Q: What surface does this nanobody cover on its target, the ribonuclease P protein component from Mycoplasmatota?

Target: MKKKFRLTERKVFASITKSKKKVFSQKYLIHFQENSLPHIRIAIITNKVNFKSAVVRNKIKRQVRTFFDCIQNKNHSLDLLLIINTAFLTGQYDANKKDFLNLINKVINFNKFKKGN

Starting nanobody: QVQLVESGGGLVQPGGSLRLSCAASRSLSNFYLMGWYRQAPGKERESVASHLVTFSPDYADSVKGRFTISRDNAKNTVYLQMNSLKPEDTAVYYCTTRSFRTGDRSWGQGTQVTVSS

Predicted complex (target, then binder):
Amino acid sequence: MKKKFRLTERKVFASITKSKKKVFSQKYLIHFQENSLPHIRIAIITNKVNFKSAVVRNKIKRQVRTFFDCIQNKNHSLDLLLIINTAFLTGQYDANKKDFLNLINKVINFNKFKKGN
Amino acid sequence: QVQLVESGGGLVQPGGSLRLSCAASRSLSNFYLMGWYRQAPGKERESVASHLVTFSPDYADSVKGRFTISRDNAKNTVYLQMNSLKPEDTAVYYCTTRSFRTGDRSWGQGTQVTVSS
Repeated sequence: MKKKFRLTERKVFASITKSKKKVFSQKYLIHFQENSLPHIRIAIITNKVNFKSAVVRNKIKRQVRTFFDCIQNKNHSLDLLLIINTAFLTGQYDANKKDFLNLINKVINFNKFKKGN
Repeated sequence: QVQLVESGGGLVQPGGSLRLSCAASRSLSNFYLMGWYRQAPGKERESVASHLVTFSPDYADSVKGRFTISRDNAKNTVYLQMNSLKPEDTAVYYCTTRSFRTGDRSWGQGTQVTVSS
């Protein structure tokens, strides 16, 4: 995952958590908002209390970054706060990937659905 | 459903200190966001302090350096330490959380803080 797609700005995190725009599954929660960039940015959140091992947290982040690289079109002006739930740990790699990409599609289509007015 | 119960409010002189507590009915590991809002008479509810897990807390400019959010996971309790209180800090203070699973926001019933001579 290229550095330009990483969301690191603290003020943006505060702004996203005020947003009502969200999608979720048993494995993931995505809060999102529009940005002023020509591409998606994503922050991947693993909680130390829910994921006690640093090795496990790093493995989750690496897998999710691989899933992000599988997004066909990243040219959407969206900031994503992705929160990983413990159900991720019981999932197989391909199931976790499919679930991730399905939620990304819901986020992308959320803006297109608004446009259809 | 999560229940949040605030306590520790009251009447205090300018320059004084108070510590607010927010007892949660569930483990704090269920929340990716914990925070404090306040609402003064005739004003909109505003964010005072917020803590997105894995990051440093974020504060409203008007309270930076005076207020500190913290938590005790063993007691399922979130705190707001309020120092150098001013009459402008007079408000009802609300505890808030967002859940990992759904992103749903929960609110406490509020506790009154009055800063007056």

A: It covers a partly hydrophobic face of strands, a neighbouring helix and nearby loops, with several lysines around the site. Every structure and outcome here is a computational prediction about that interface, not a measurement.

Q: Take each change as made to the nanobody and compared with the working design, the best so far. Does Ser29 to Thr, in CDR1, hold the target more tightly?

A: Seemingly not; its predicted grip stays similar. A backbone hydrogen bond to target Asn50 gives way to packing against target Val49, apparently an even trade. Ser29 stays.

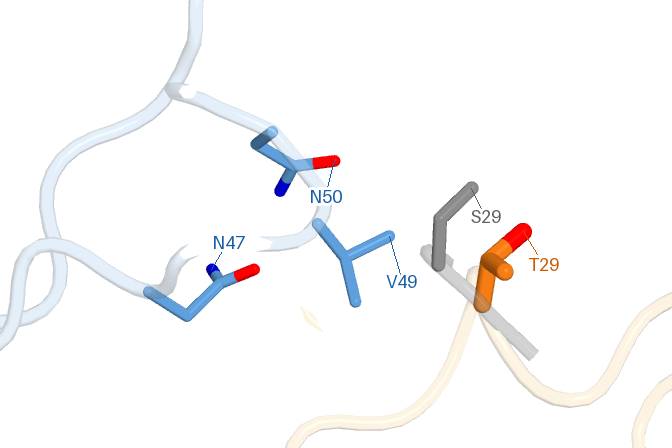
Ser29 to Thr near target Val49 and Asn50, with the old side chain gray, the new one orange and target residues blue. Only one of the repeated predictions is pictured each time, with dashes for its possible hydrogen bonds; the text counts only contacts that most of the models share.

Q: Is Thr54 to Asp, in CDR2, beneficial, detrimental or neutral?

A: Beneficial, as modelled. Aspartate keeps the contact with target Asn47, adds packing against target Lys48 and hydrogen-bonds to that lysine's backbone. A negative charge probably suits this basic neighbourhood too. Asp54 joins the working design.

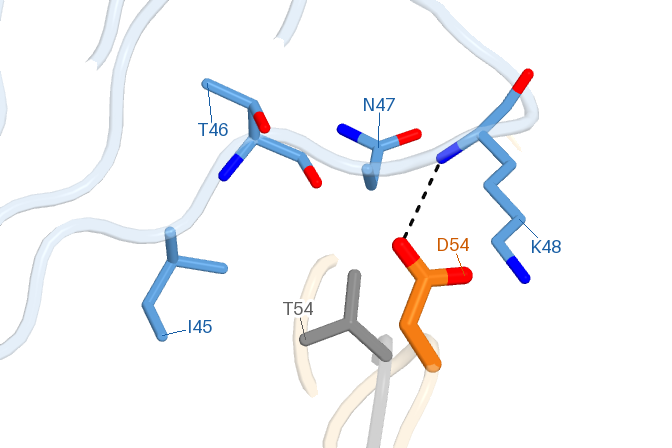
Thr54 to Asp beside target Asn47 and Lys48.

Q: Is Arg98 to Phe, in CDR3, deleterious to binding?

A: Yes, severely so in the prediction. Arginine hydrogen-bonds to the target backbone at Thr17 and Ser19 and rests against target His31. A phenyl ring cannot donate those bonds, which may be why this candidate has no reliable placement.

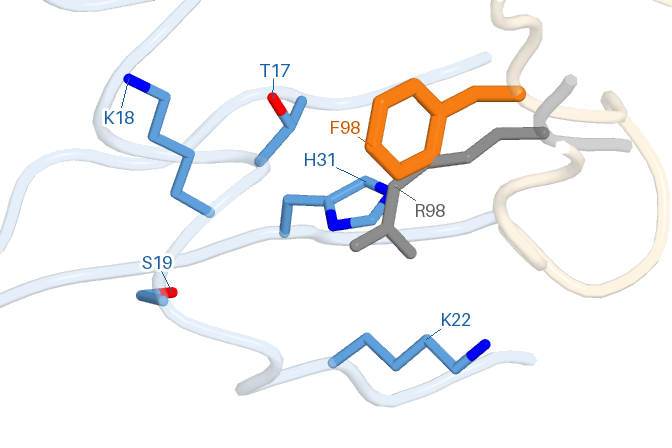
Arg98 to Phe near target Thr17, Ser19 and His31.

Q: Do Ser29 to Asn, Gly103 to Asp and Asp104 to Lys together make a stronger binder?

A: No, it is predicted to be weaker. Asn29 touches target Val49. In CDR3, Asp103 takes over the salt bridge to target Lys22 and contacts target Leu29 and His31, while Lys104 finds no steady partner. Despite gains elsewhere, binder Tyr32 loses packing against those same Leu29 and His31, and binder Val53 leaves target Asn47. No single change can be blamed, and none is kept.

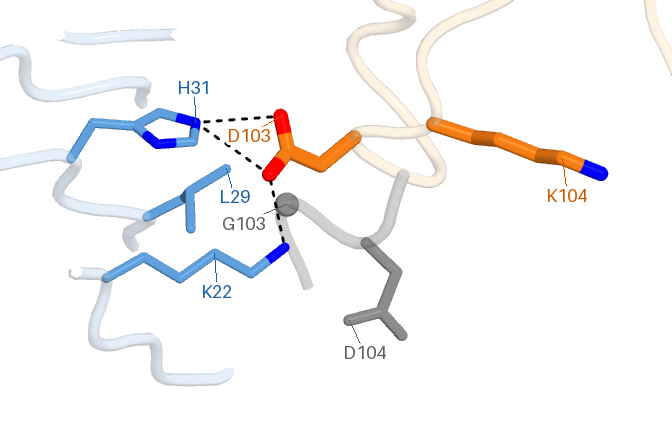
Gly103 to Asp and Asp104 to Lys near target Lys22, Leu29 and His31.

Q: Does Arg98 to Ser tighten the hold?

A: Seemingly not; the computed grip loosens greatly, and the binding arrangement is uncertain. Serine can hydrogen-bond, but is probably too short to reach the target backbone as arginine does.

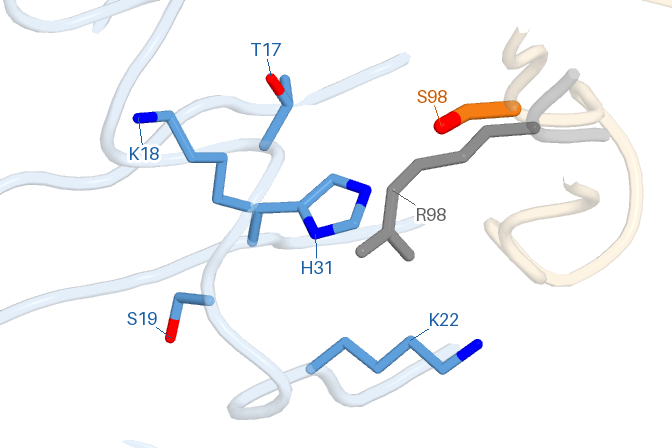
Arg98 to Ser near target Thr17, Ser19 and His31.

Q: How would you label the combination of Asp54 to Glu, Arg98 to Gly and Ser99 to Leu?

A: Highly detrimental in the model, with no dependable pose. It lengthens the acid beside target Lys48, removes the arginine and enlarges a residue that only grazes target Leu29. Losing Arg98 could suffice, given its single replacements, but the effects are not separated.

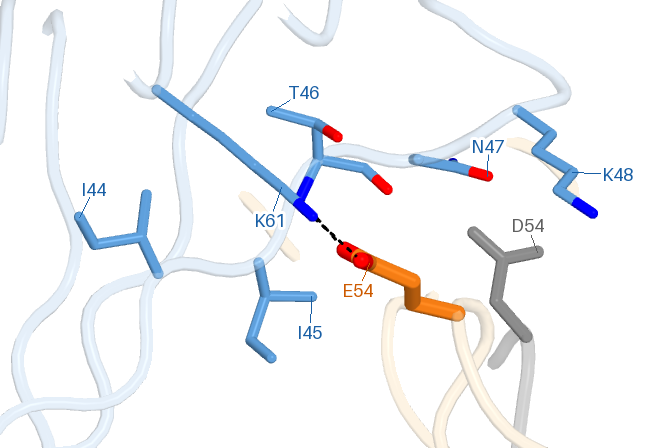
Asp54 to Glu near target Asn47, Lys48 and Lys61.

Q: Does Thr102 to Ile, in CDR3, harm binding?

A: Yes, it is predicted to. Both residues make a backbone hydrogen bond to target Lys22 and lie against target Phe24. However, binder Asp104 loses its salt bridge and binder Arg98 its bond to target Ser19, which seems to outweigh a new bond from binder Asp54 to the backbone of target Thr46.

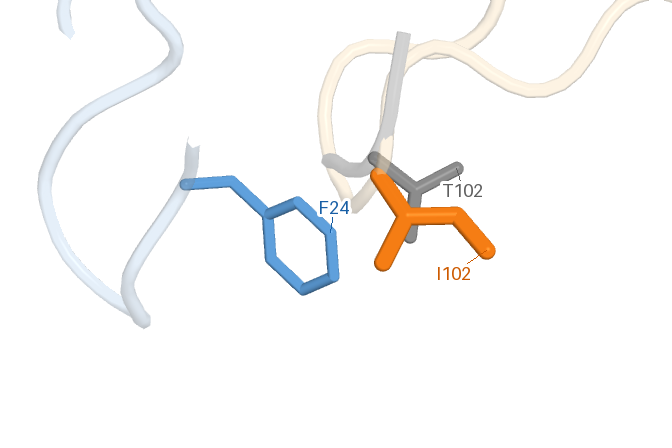
Thr102 to Ile beside target Phe24.

Q: Is the candidate with Tyr32 to Pro, in CDR1, stronger than the working design?

A: No, it is expected to be far weaker, and cannot be placed with confidence. Tyrosine lies across target Leu29, His31 and Ile83 and hydrogen-bonds to the histidine. Proline lacks both the aromatic ring and the hydroxyl, and may also distort the loop.

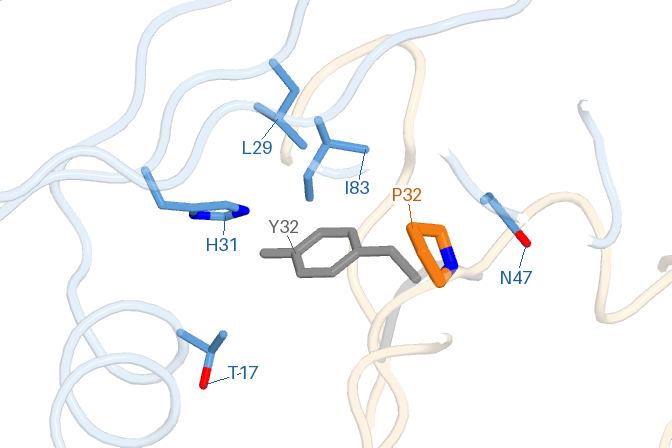
Tyr32 to Pro near target Leu29, His31 and Ile83.

Q: Does Phe100 to Met, in CDR3, grip more tightly?

A: Seemingly yes, by prediction. Both pack against target Asn47 and Ile83 and bond through their backbone to target Asn85, so the contacts do not explain the gain. The flexible chain may simply fit better. Met100 is carried forward.

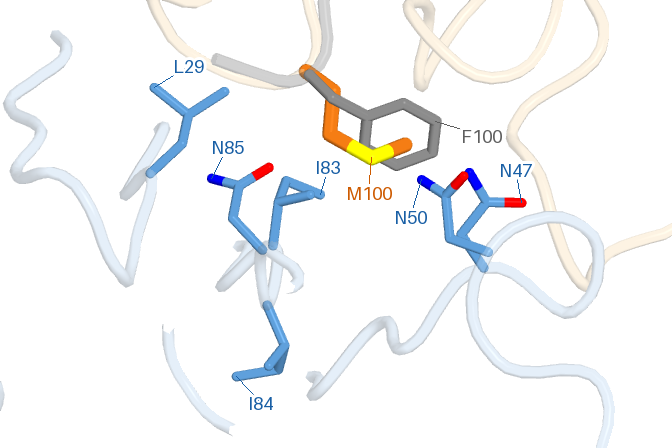
Phe100 to Met near target Asn47, Ile83 and Asn85.

Q: Which label fits Met100 to Arg?

A: Neutral, as computed. Arginine keeps target Ile83, trades target Asn47 for Asn50, and adds hydrogen bonds to target Asn85 and the backbone of target Ile84. The cost of drawing a charge out of water may cancel those bonds. Met100 stays.

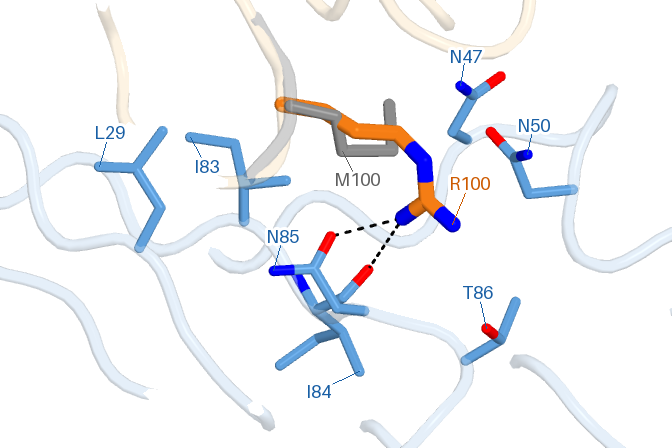
Met100 to Arg near target Asn50, Ile83, Ile84 and Asn85.

Q: Is Tyr32 to Lys deleterious?

A: Yes, the predicted loss is large, and no trustworthy pose emerges. In the working design the tyrosine touches target Thr17 as well as Leu29, His31 and Ile83. Since lysine and proline both fare badly, the ring's broad coverage probably matters.

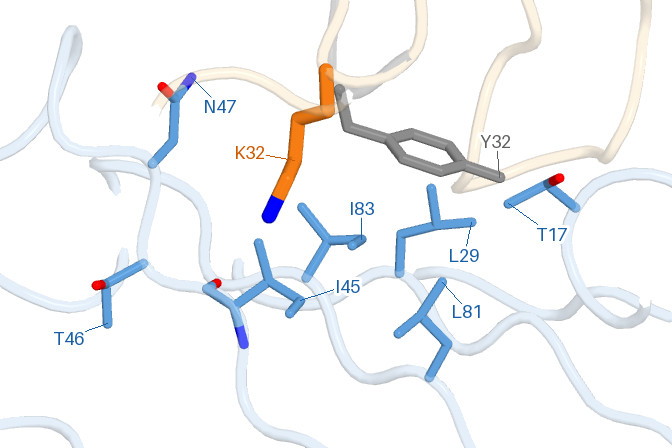
Tyr32 to Lys, laid onto the working design's pose, near target Thr17, Leu29 and Ile83.

Q: Is binding stronger with Leu52 to Phe, Arg98 to Ser and Arg105 to Leu together?

A: No, far weaker in the model. In CDR2, Phe52 keeps target Phe13 and adds target Thr17 and Leu81. But both arginines' bonds to the Thr17 backbone vanish, and their replacements make no lasting contact. Ser98 is very damaging alone, so the other changes cannot be judged.

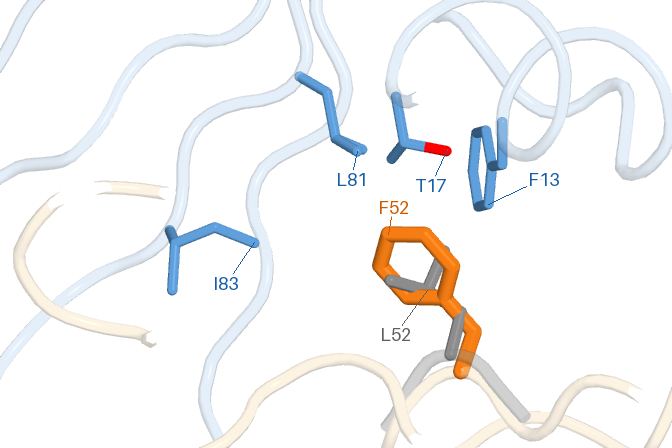
Leu52 to Phe near target Phe13, Thr17 and Leu81.

Q: Does Thr102 to Trp give a firmer hold?

A: Seemingly not; the modelled grip loosens. Its contacts with target Lys22 and Phe24 persist, and binder Ser29 gains target Val49, but binder Asp54 leaves target Asn47 and the Asp104 salt bridge breaks. As with isoleucine, a larger hydrophobic residue may unsettle that bridge.

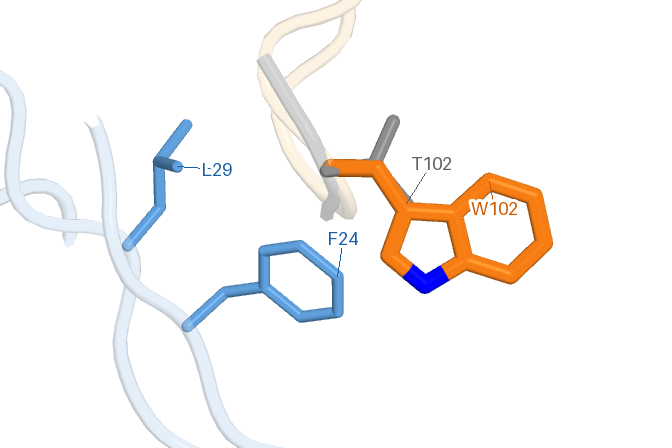
Thr102 to Trp near target Phe24 and Leu29.

Q: Is Leu52 to Ile beneficial, detrimental or neutral?

A: Beneficial, according to the prediction. Isoleucine keeps target Phe13 and also reaches target Thr17, suggesting that branching nearer the backbone fits this helix better. Ile52 enters the working design.

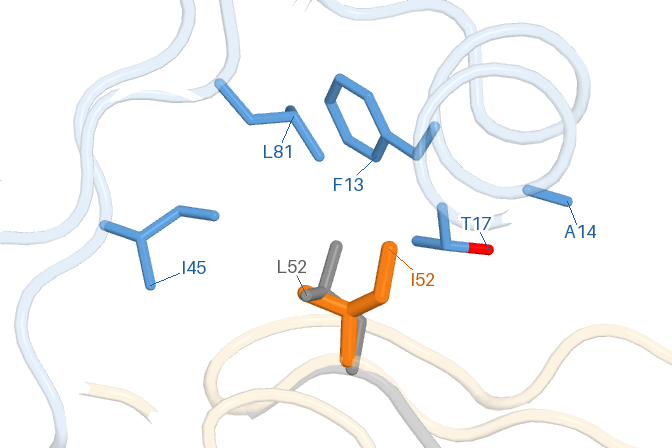
Leu52 to Ile near target Phe13, Thr17 and Ile45.

Q: Does Gly103 to Arg harm binding?

A: Yes, greatly, as computed, leaving the pose unresolved. Glycine only brushes target Lys22 and Leu29. Arginine might crowd that space, repel the lysine or restrict the loop's turn.

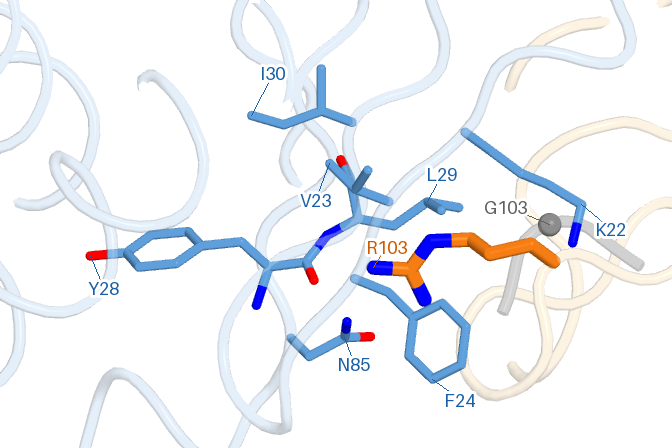
Gly103 to Arg, laid onto the working design's pose, near target Lys22, Phe24 and Leu29.

Q: Do Leu33 to Asn, Met34 to Val and Phe55 to Lys together make a stronger binder?

A: Yes, it is predicted to be stronger, and all are kept. In CDR1, Asn33 touches target Thr17 as leucine does, and position 34 has no steady target contact either way. In CDR2, Lys55 retains target Phe13 but gives up target Ile45. Meanwhile binder Asp58 packs against target Lys11, and framework Asp61 forms a salt bridge with it. Those contacts may explain the gain, though no individual change can take the credit.

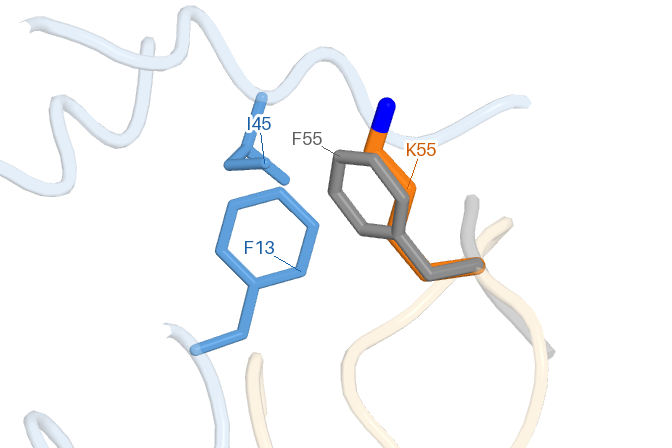
Phe55 to Lys near target Phe13 and Ile45.

Q: Which design comes out best overall?

A: The one carrying Asn33, Val34, Ile52, Asp54, Lys55 and Met100. It is predicted to bind far better than the starting nanobody, with a confidently modelled interface.

Its sequence: QVQLVESGGGLVQPGGSLRLSCAASRSLSNFYNVGWYRQAPGKERESVASHIVDKSPDYADSVKGRFTISRDNAKNTVYLQMNSLKPEDTAVYYCTTRSMRTGDRSWGQGTQVTVSS

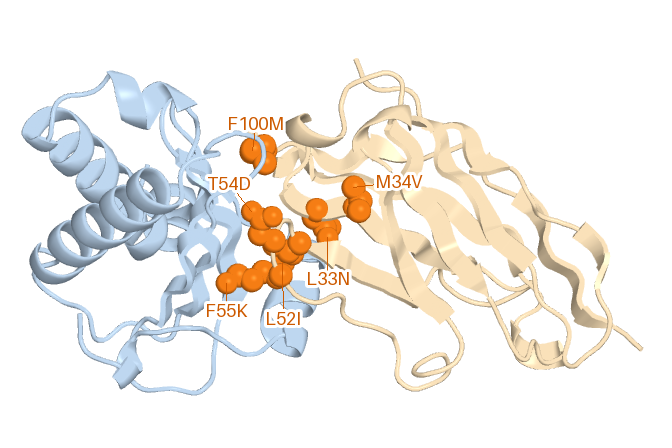
The whole final complex, with the target pale blue, the binder pale orange and side chains that differ from the start as orange spheres.

Q: So what does this target want from a binder?

A: The predictions favor keeping binder Tyr32 across the target's strands and binder Arg98 within reach of the target backbone at Thr17 and Ser19. They prefer isoleucine to leucine at binder position 52, against the helix, and a flexible chain such as methionine or arginine at 100, beside target Ile83.

They also favor designs whose acids meet the target's lysines: binder Asp54 at Lys48, Asp58 and Asp61 at Lys11, and Asp104 at Lys22. They weigh against replacing Tyr32 or Arg98, putting larger hydrophobic residues at binder position 102, or placing arginine at 103.